Biochemist: This site mixes exposed hydrophobic side chains with many carboxylates. How does a binder cover the greasy parts without leaving the charges stranded? The target is a type II toxin-antitoxin system RelE/ParE family toxin from Bacillota, possibly one domain of it, and the binder is a nanobody.

Target: MKVLVDQSVFLFLKENKISISKEIKEIISSLKNFPKMYPRIANDDSIRHFFIKNIEFGYMIDEDKIIIADCKFTKSNKTLKIKRYLNKLTNR

Starting nanobody: QLQLVESGGGLVQAGGSMRLSCAASRNVGNYYMGWHRQAPGKQRELVAKIFYSRTNYADSVKGRFTISRDNTKNTVYLQMNSLKVEDTAVYYCAAYRGFRGETYWGQGTQVTVSS

In silico complex, binder last:
């Protein structure tokens, strides 16, 4: 089964200077053999997700191929970083 | 931050054809792209949507309308054939990404089908 990665995923990793090539390759290899190994997200039955470090990846099974369609930082890590920054500005 | 601009609407006779375009301000390859319409005094309804190779249509337009996309132009199309007076509405382009909880709308384009 082919695995394709959407351009937006490559751009996200590049823009945020994230190096996870080994981890992504290992998951892609697993998905080729077990396309349904990760659970669906709550708000879209077509999308499944997995995590590498603090990054959530969304993928789908589309006909005879797997598409890794999007990724984002997990909400808790991003929210905590912004909150800590704002707290430093206000607690002077 | 994502802008959608519809074009291609106008006046057409019943039985005629028309193609709508929706230009996105950036890459939308990982969005569900859709066309909705709103006739006067009615609620906005889904007409067609596309996500990768998957397409869905409202029953009222199946076999007459075709949604498609051109990834090189960040553009989504609605080919409307065998138009009926009942297809008269403002047509809106929408972009959805449930993975991120995002929805964006265009301003709409008027389609008027005369008998």
């Amino acid at each position: 089964m082919k695995v394709l990665v959407d351009q937006s995923v490559f751009l996200f990793l590049k823009e945020n200077k994230i190096s996870i090539s080994k981890e992504i390759k290992e998951i892609i290899s697993s998905l080729k053999n077990f396309p349904k190994m990760y659970p669906r997200i709550a708000n879209d039955d077509s999308i499944r997700h997995f995590f590498i470090k603090n990054i959530e990846f969304g993928y789908m099974i589309d006909e005879d191929k797997i598409i890794i369609a999007d990724c984002k930082f997990t909400k808790s890590n991003k929210t905590l970083k912004i909150k800590r920054y704002l707290n430093k500005l206000t607690n002077r | 931050q994502l802008q959608l601009v519809e074009s291609g609407g106008g006046l057409v006779q019943a039985g005629g054809s028309m193609r709508l375009s929706c230009a996105a301000s950036r890459n939308v390859g990982n969005y569900y792209m859709g066309w909705h319409r709103q006739a006067p005094g009615k609620q906005r309804e889904l007409v067609a949507k596309i996500f990768y190779s998957r397409t869905n249509y409202a029953d009222s337009v199946k076999g007459r309308f075709t949604i498609s996309r051109d990834n090189t132009k960040n553009t989504v199309y609605l080919q409307m054939n065998s138009l009926k007076v009942e297809d008269t509405a403002v047509y809106y382009c929408a972009a959805y990404r449930g993975f991120r909880g995002e929805t964006y709308w265009g301003q709409g384009t008027q389609v008027t089908v005369s008998s």

Structural biologist: Every structure and outcome here is computed, and none is confirmed by experiment. Numbering runs sequentially along each chain, not by an antibody scheme.

Biochemist: The first candidate is Tyr52Arg/Ser53Met, in CDR2. What does it replace?

Structural biologist: Tyr52 hydrogen-bonds to the target's Asp6 and rests against Met60, Ile67 and Ala69, while Ser53 hydrogen-bonds to target Asp62 and Glu63. Predicted affinity is far lower, and no reliable pose emerges. A charge may suit that hydrophobic patch poorly, but either edit could be responsible.

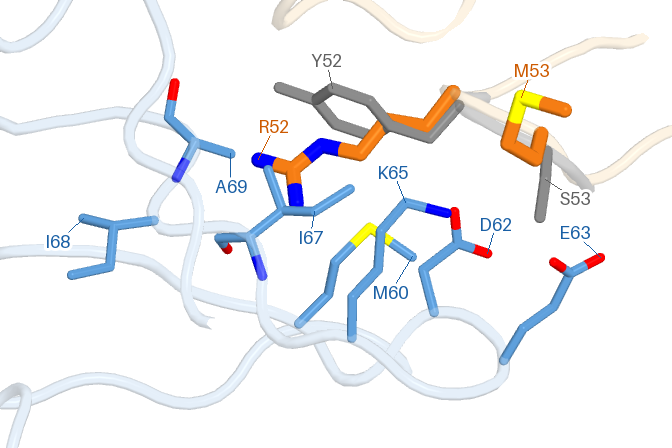
Tyr52Arg/Ser53Met is overlaid on the earlier pose, with old side chains gray, new ones orange and target residues, including Met60, Asp62 and Ile67, blue. These views use one predicted model apiece and draw its polar contacts as dashes; the text counts only contacts that most of the models share.

Biochemist: What about Asn27Gln, in CDR1?

Structural biologist: Asn27 only grazes target Gln7. This candidate is predicted to bind more tightly and becomes the running best. Gln27 has no lasting target contact, and binder Asn30 loses its packing against target Ala69, so the contacts don't explain the gain.

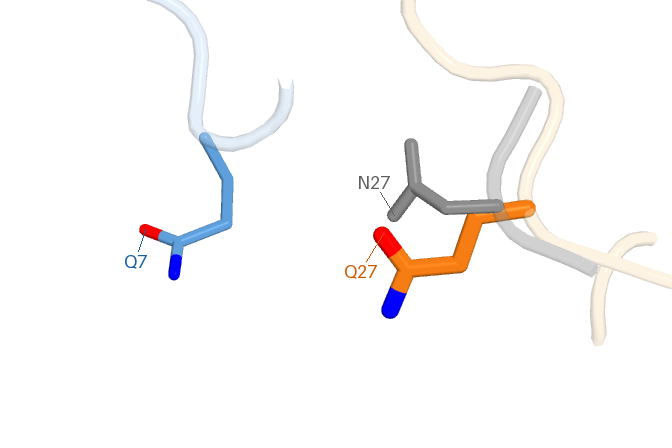
Asn27Gln is shown beside target Gln7.

Biochemist: And Phe51Ala, in CDR2?

Structural biologist: Phe51 lies against target Ile47 and Met60. With alanine, the nanobody is far less likely to bind, by the model, and its placement is uncertain. A methyl group probably cannot cover the surface that the ring does.

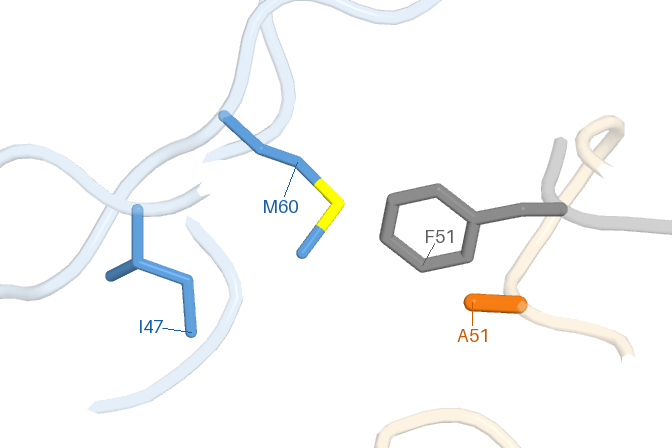
Phe51Ala appears with target Ile47 and Met60.

Biochemist: How does Tyr52Pro/Phe99Ser fare?

Structural biologist: Tyr52 covers the target's Met60 patch. Phe99, in CDR3, lies across target strand residues Glu56 to Gly58 and Asp70 to Lys72, its backbone hydrogen-bonding to Lys72. Predicted affinity is much lower, with no dependable pose. Removing both rings plausibly costs packing, though their effects can't be separated.

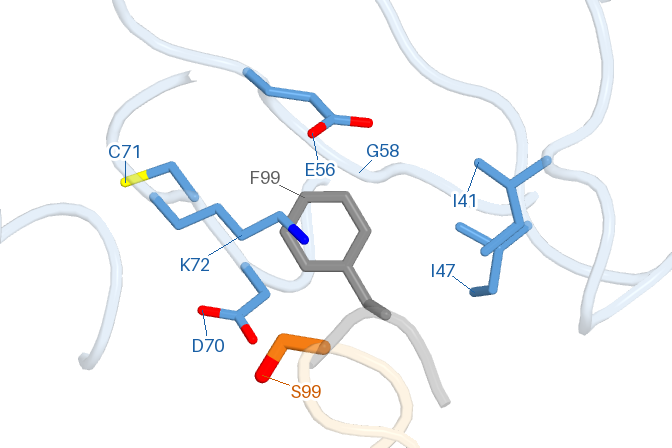
Phe99Ser is overlaid on the earlier pose near target Glu56, Gly58 and Cys71.

Biochemist: What happens with Gly98Arg, in CDR3?

Structural biologist: Gly98 makes a backbone hydrogen bond to target Asn43. Predicted affinity is higher, so the edit joins Asn27Gln in the running best. Arg98 forms a salt bridge with target Asp44. That seems to outweigh some lost packing by binder Tyr32 and Arg100 and the loss of Phe99's backbone bond.

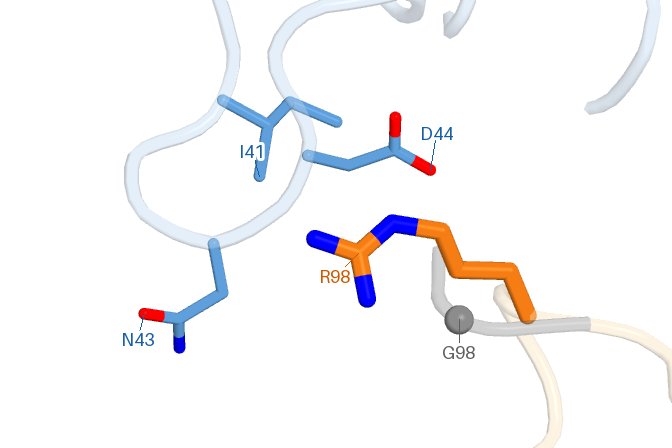
Gly98Arg is shown with target Ile41, Asn43 and Asp44.

Biochemist: Then Arg98Tyr, replacing the residue that pairs with target Asp44?

Structural biologist: It is predicted to bind more weakly, and arginine stays. Tyr98 settles against target Ile41 and Ile47, but that packing apparently doesn't repay the lost salt bridge.

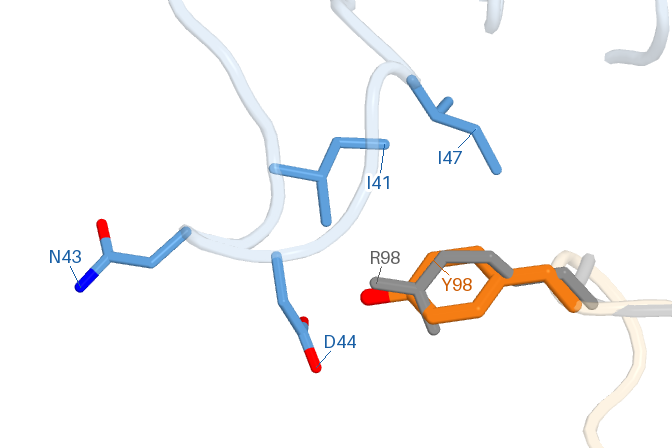
Arg98Tyr sits among target Ile41, Asp44 and Ile47.

Biochemist: What does Asn30Arg do in CDR1?

Structural biologist: Asn30 touches target Asp6 and hydrogen-bonds to Ser8 and the Ala69 backbone. By the model, this candidate is much less likely to bind. Arg30 leans on target Ser8 and makes neither bond. The long, charged side chain may fit this spot badly.

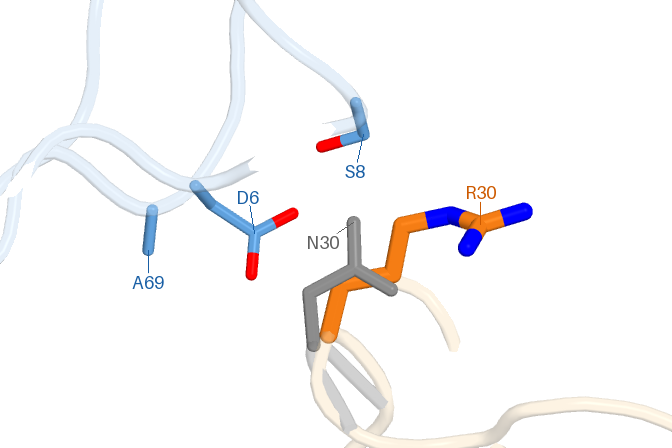
Asn30Arg is drawn with target Asp6, Ser8 and Ala69.

Biochemist: And Arg100Phe, in CDR3?

Structural biologist: Arg100 forms a salt bridge with target Asp70 and a hydrogen bond to the Cys71 backbone. Predicted affinity is far lower. Phe100 contacts target Glu56 and Asp70 to Lys72, but the nanobody shifts, and its Asn30, Phe51 and Ser53 each lose an interaction. Arginine's polar bonds probably help hold the pose.

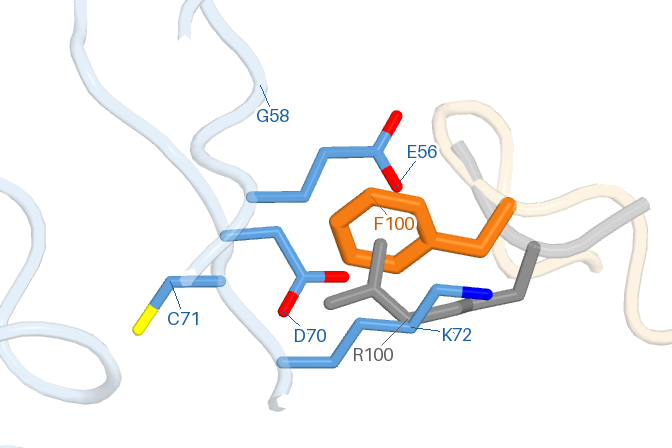
Arg100Phe appears near target Glu56, Asp70, Cys71 and Lys72.

Biochemist: What about Tyr52Met, where the tyrosine bonds to target Asp6 and covers Met60, Ile67 and Ala69?

Structural biologist: That is predicted to bind far more weakly, and no trustworthy pose results. Hydrophobicity alone seems insufficient here, and the broad, rigid ring may be what matters.

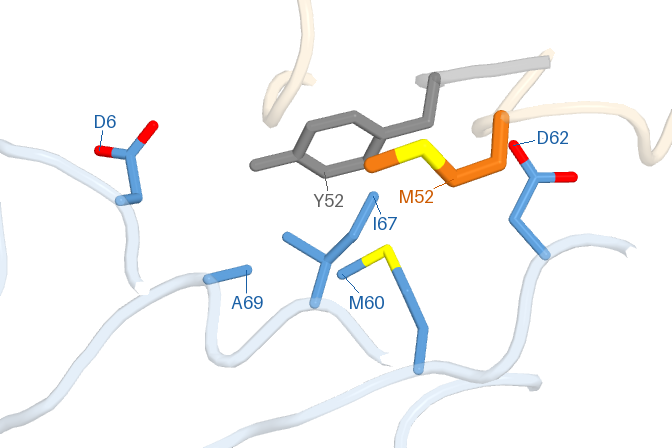
Tyr52Met is shown with target Asp6, Met60, Ile67 and Ala69.

Biochemist: How about Arg54Gly, in CDR2?

Structural biologist: Arg54 lies along target Ser46 and Met60, hydrogen-bonding to Ser46 and the Ile61 backbone. Predicted affinity is lower. Gly54 merely brushes target Asp62, so the likely cost is the side chain's lost packing and bonds.

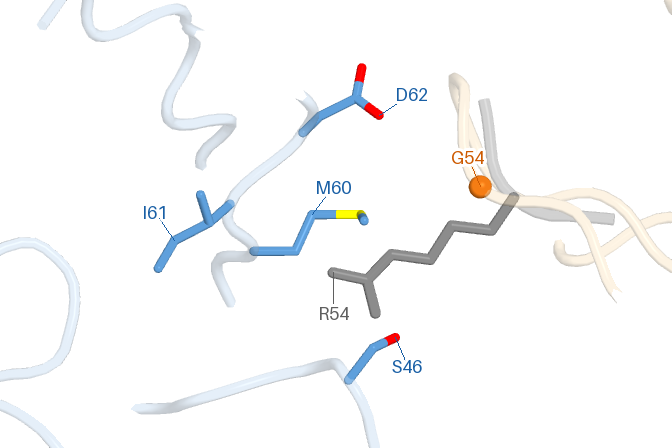
Arg54Gly is drawn beside target Ser46, Met60, Ile61 and Asp62.

Biochemist: Next is Asn30Ser/Arg54Val. The old residues bond to target Ser8 and Ala69, and to Ser46 and Ile61, respectively.

Structural biologist: The pair is far less likely to bind, by the model. Ser30 scarcely reaches the target, and Val54 keeps only packing against target Met60. Lost hydrogen bonds at either position could contribute.

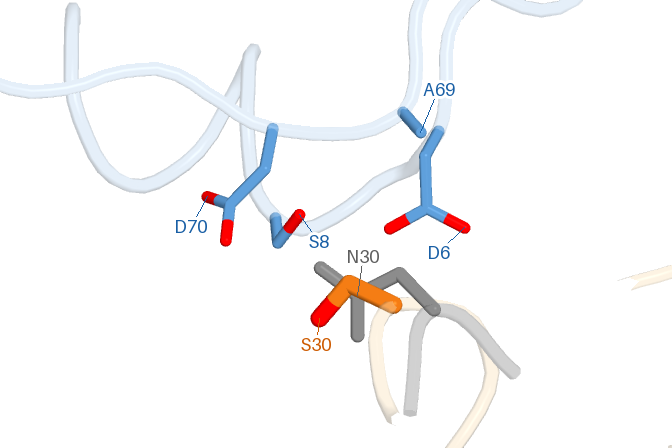
Asn30Ser appears with target Asp6, Ser8 and Ala69.

Biochemist: And Asn30Thr alone, at that same contact with target Asp6, Ser8 and Ala69?

Structural biologist: Predicted affinity is much lower. Thr30 still touches target Asp6 but makes neither hydrogen bond. Its short, branched side chain may lack the reach.

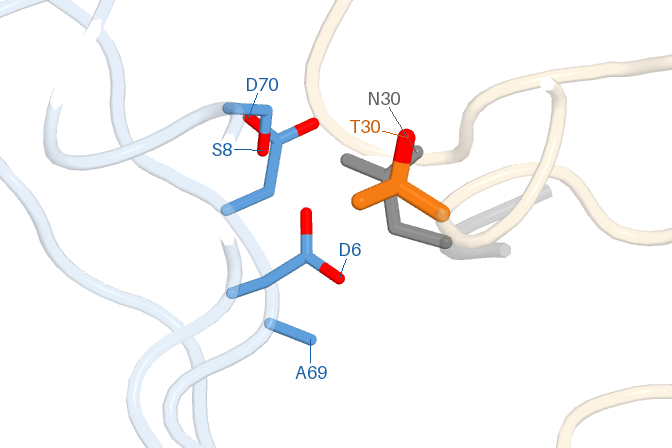
Asn30Thr is shown near target Asp6, Ser8 and Ala69.

Biochemist: What comes of Asn30Tyr/Ser53Thr?

Structural biologist: Asn30 has those same partners, while Ser53 bonds to target Asp62 through both backbone and side chain and touches Glu63. This candidate is predicted to bind much more weakly. Tyr30 only rests on target Ser8, and Thr53 keeps a bond to target Asp62 but loses the backbone one. Tyrosine may be too bulky, though neither edit is isolated.

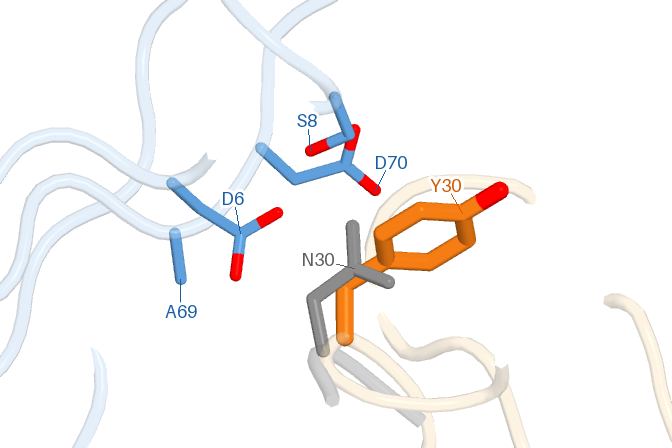
Asn30Tyr is drawn with target Asp6, Ser8 and Ala69.

Biochemist: What about Phe99Leu?

Structural biologist: In the running best, Phe99 covers the target strands around Gly58 and Cys71 and reaches Ile41. Predicted affinity is about the same, and phenylalanine is retained. Leu99 preserves most of the strand contacts, suggesting that aromaticity is optional. Elsewhere, binder Arg97 loses its salt bridge to target Asp70, while binder Tyr32, Arg98 and Arg100 gain packing.

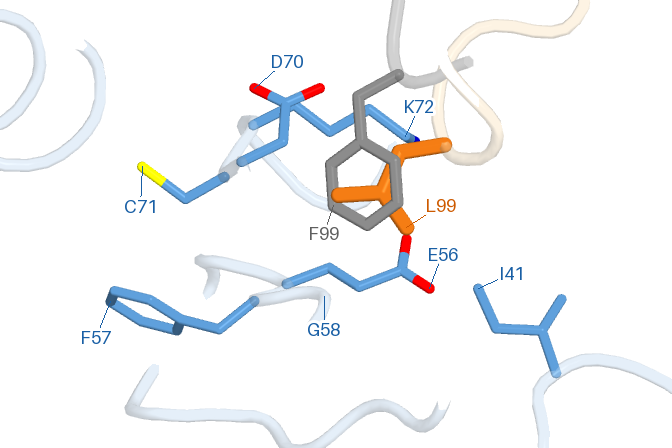
Phe99Leu sits by target Ile41, Glu56, Gly58 and Cys71.

Biochemist: And Asn30Met, replacing the amide that bonds to target Ser8 and Ala69?

Structural biologist: It is about as likely to bind, by the model, so Asn30 stays. Met30 lies against target Ser8 and Asp70 without those bonds. Perhaps a neutral, flexible, unbranched chain can compensate through packing where arginine and threonine cannot.

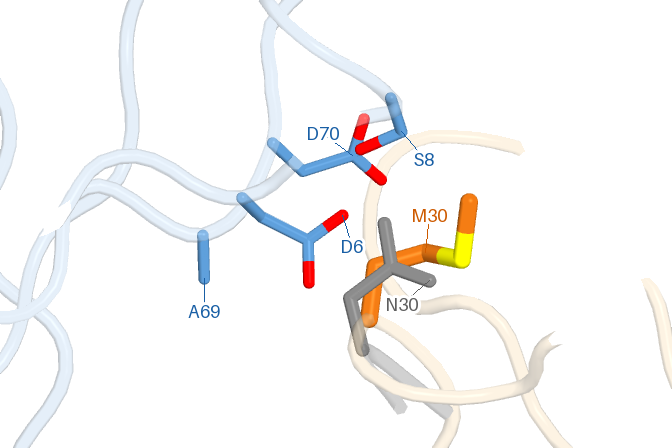
Asn30Met appears with target Ser8, Ala69 and Asp70.

Biochemist: How does Gly29Asn/Gly101Ser do?

Structural biologist: Gly29, in CDR1, grazes target Asp6, and Gly101, in CDR3, has no persistent target contact. The candidate is predicted to bind more tightly, and both edits enter the running best. The new residues touch no more than the old, and binder Tyr52 loses its bond to target Asp6, so contacts offer no explanation. Replacing glycines might stiffen the loops, but neither edit can be credited alone.

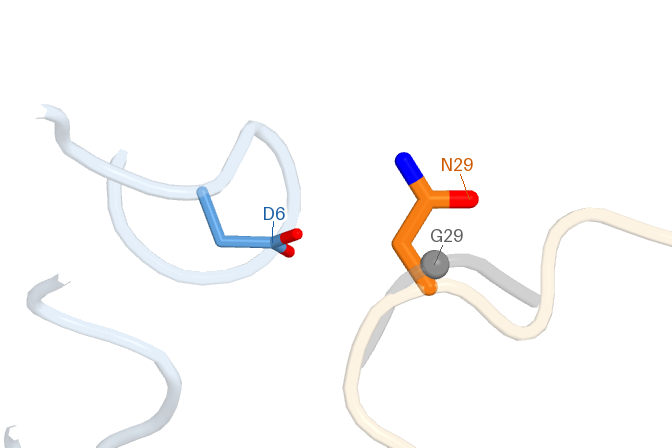
Gly29Asn is shown beside target Asp6.

Biochemist: What about Arg100Asp, where arginine engages target Asp70 and the Cys71 backbone?

Structural biologist: Predicted affinity is far lower. Asp100 finds no stable partner, the pose moves, and binder Tyr32 and Arg98 lose their bonds to target Asp44. Repulsion from target Asp70 may add to the cost of losing arginine's interactions.

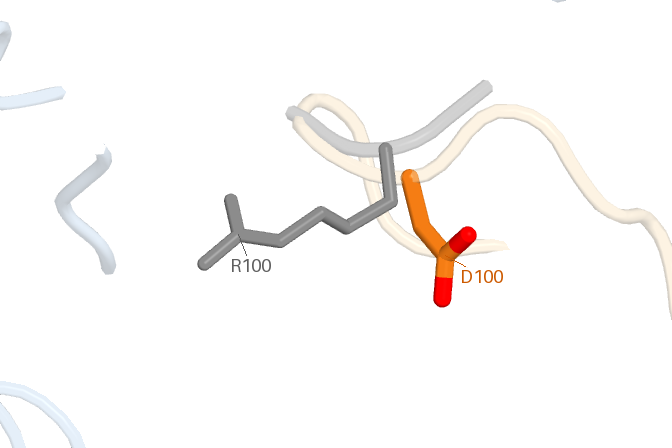
Arg100Asp is shown with no target residue near enough to draw.

Biochemist: And Arg54Tyr/Phe99Lys?

Structural biologist: Arg54 touches target Ser46 and Met60 and bonds to the Ile61 backbone, while Phe99 covers the target strands. By the model, this candidate is much less likely to bind, and it cannot be placed with confidence. Burying lysine's charge could be costly, as could losing Arg54.

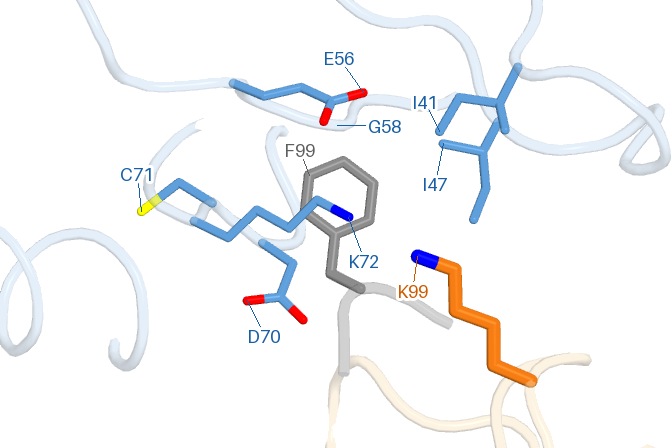
Phe99Lys is overlaid on the earlier pose near target Glu56, Gly58 and Cys71.

Biochemist: Which design is best overall?

Structural biologist: The one carrying Asn27Gln/Gly29Asn/Gly98Arg/Gly101Ser. Its predicted affinity is far higher than the starting nanobody's, and its interface is modelled with confidence.

Final nanobody: QLQLVESGGGLVQAGGSMRLSCAASRQVNNYYMGWHRQAPGKQRELVAKIFYSRTNYADSVKGRFTISRDNTKNTVYLQMNSLKVEDTAVYYCAAYRRFRSETYWGQGTQVTVSS

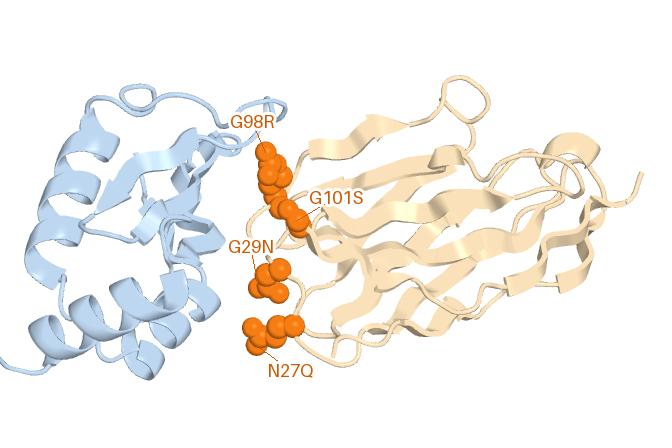
The whole final complex shows the target in pale blue, the binder in pale orange and the side chains that differ from the start as orange spheres.

Biochemist: So what does this target want from a binder?

Structural biologist: The predictions favor hydrophobic cover bordered by partners for the acids. Binder Phe51 and Tyr52 supply rings for the target's Ile47, Met60 and Ile67 surface. Binder position 99 suits a sizeable hydrophobe, phenylalanine or leucine, over the target strands. Around them, binder Arg98 pairs with target Asp44, Arg100 pairs with target Asp70, and Arg54 reaches the target's Ile61 backbone. Binder position 30 favors asparagine, with methionine tolerated. Binder Tyr32, Ser53 and Arg97 add polar contacts, though none is edited alone.

The predictions disfavor trading the binder's CDR2 rings for alanine at 51 or methionine at 52, replacing its arginines at 54, 98 or 100, and putting arginine or threonine at 30. Even on this acidic site, they favor added positive charge only where it finds a partner.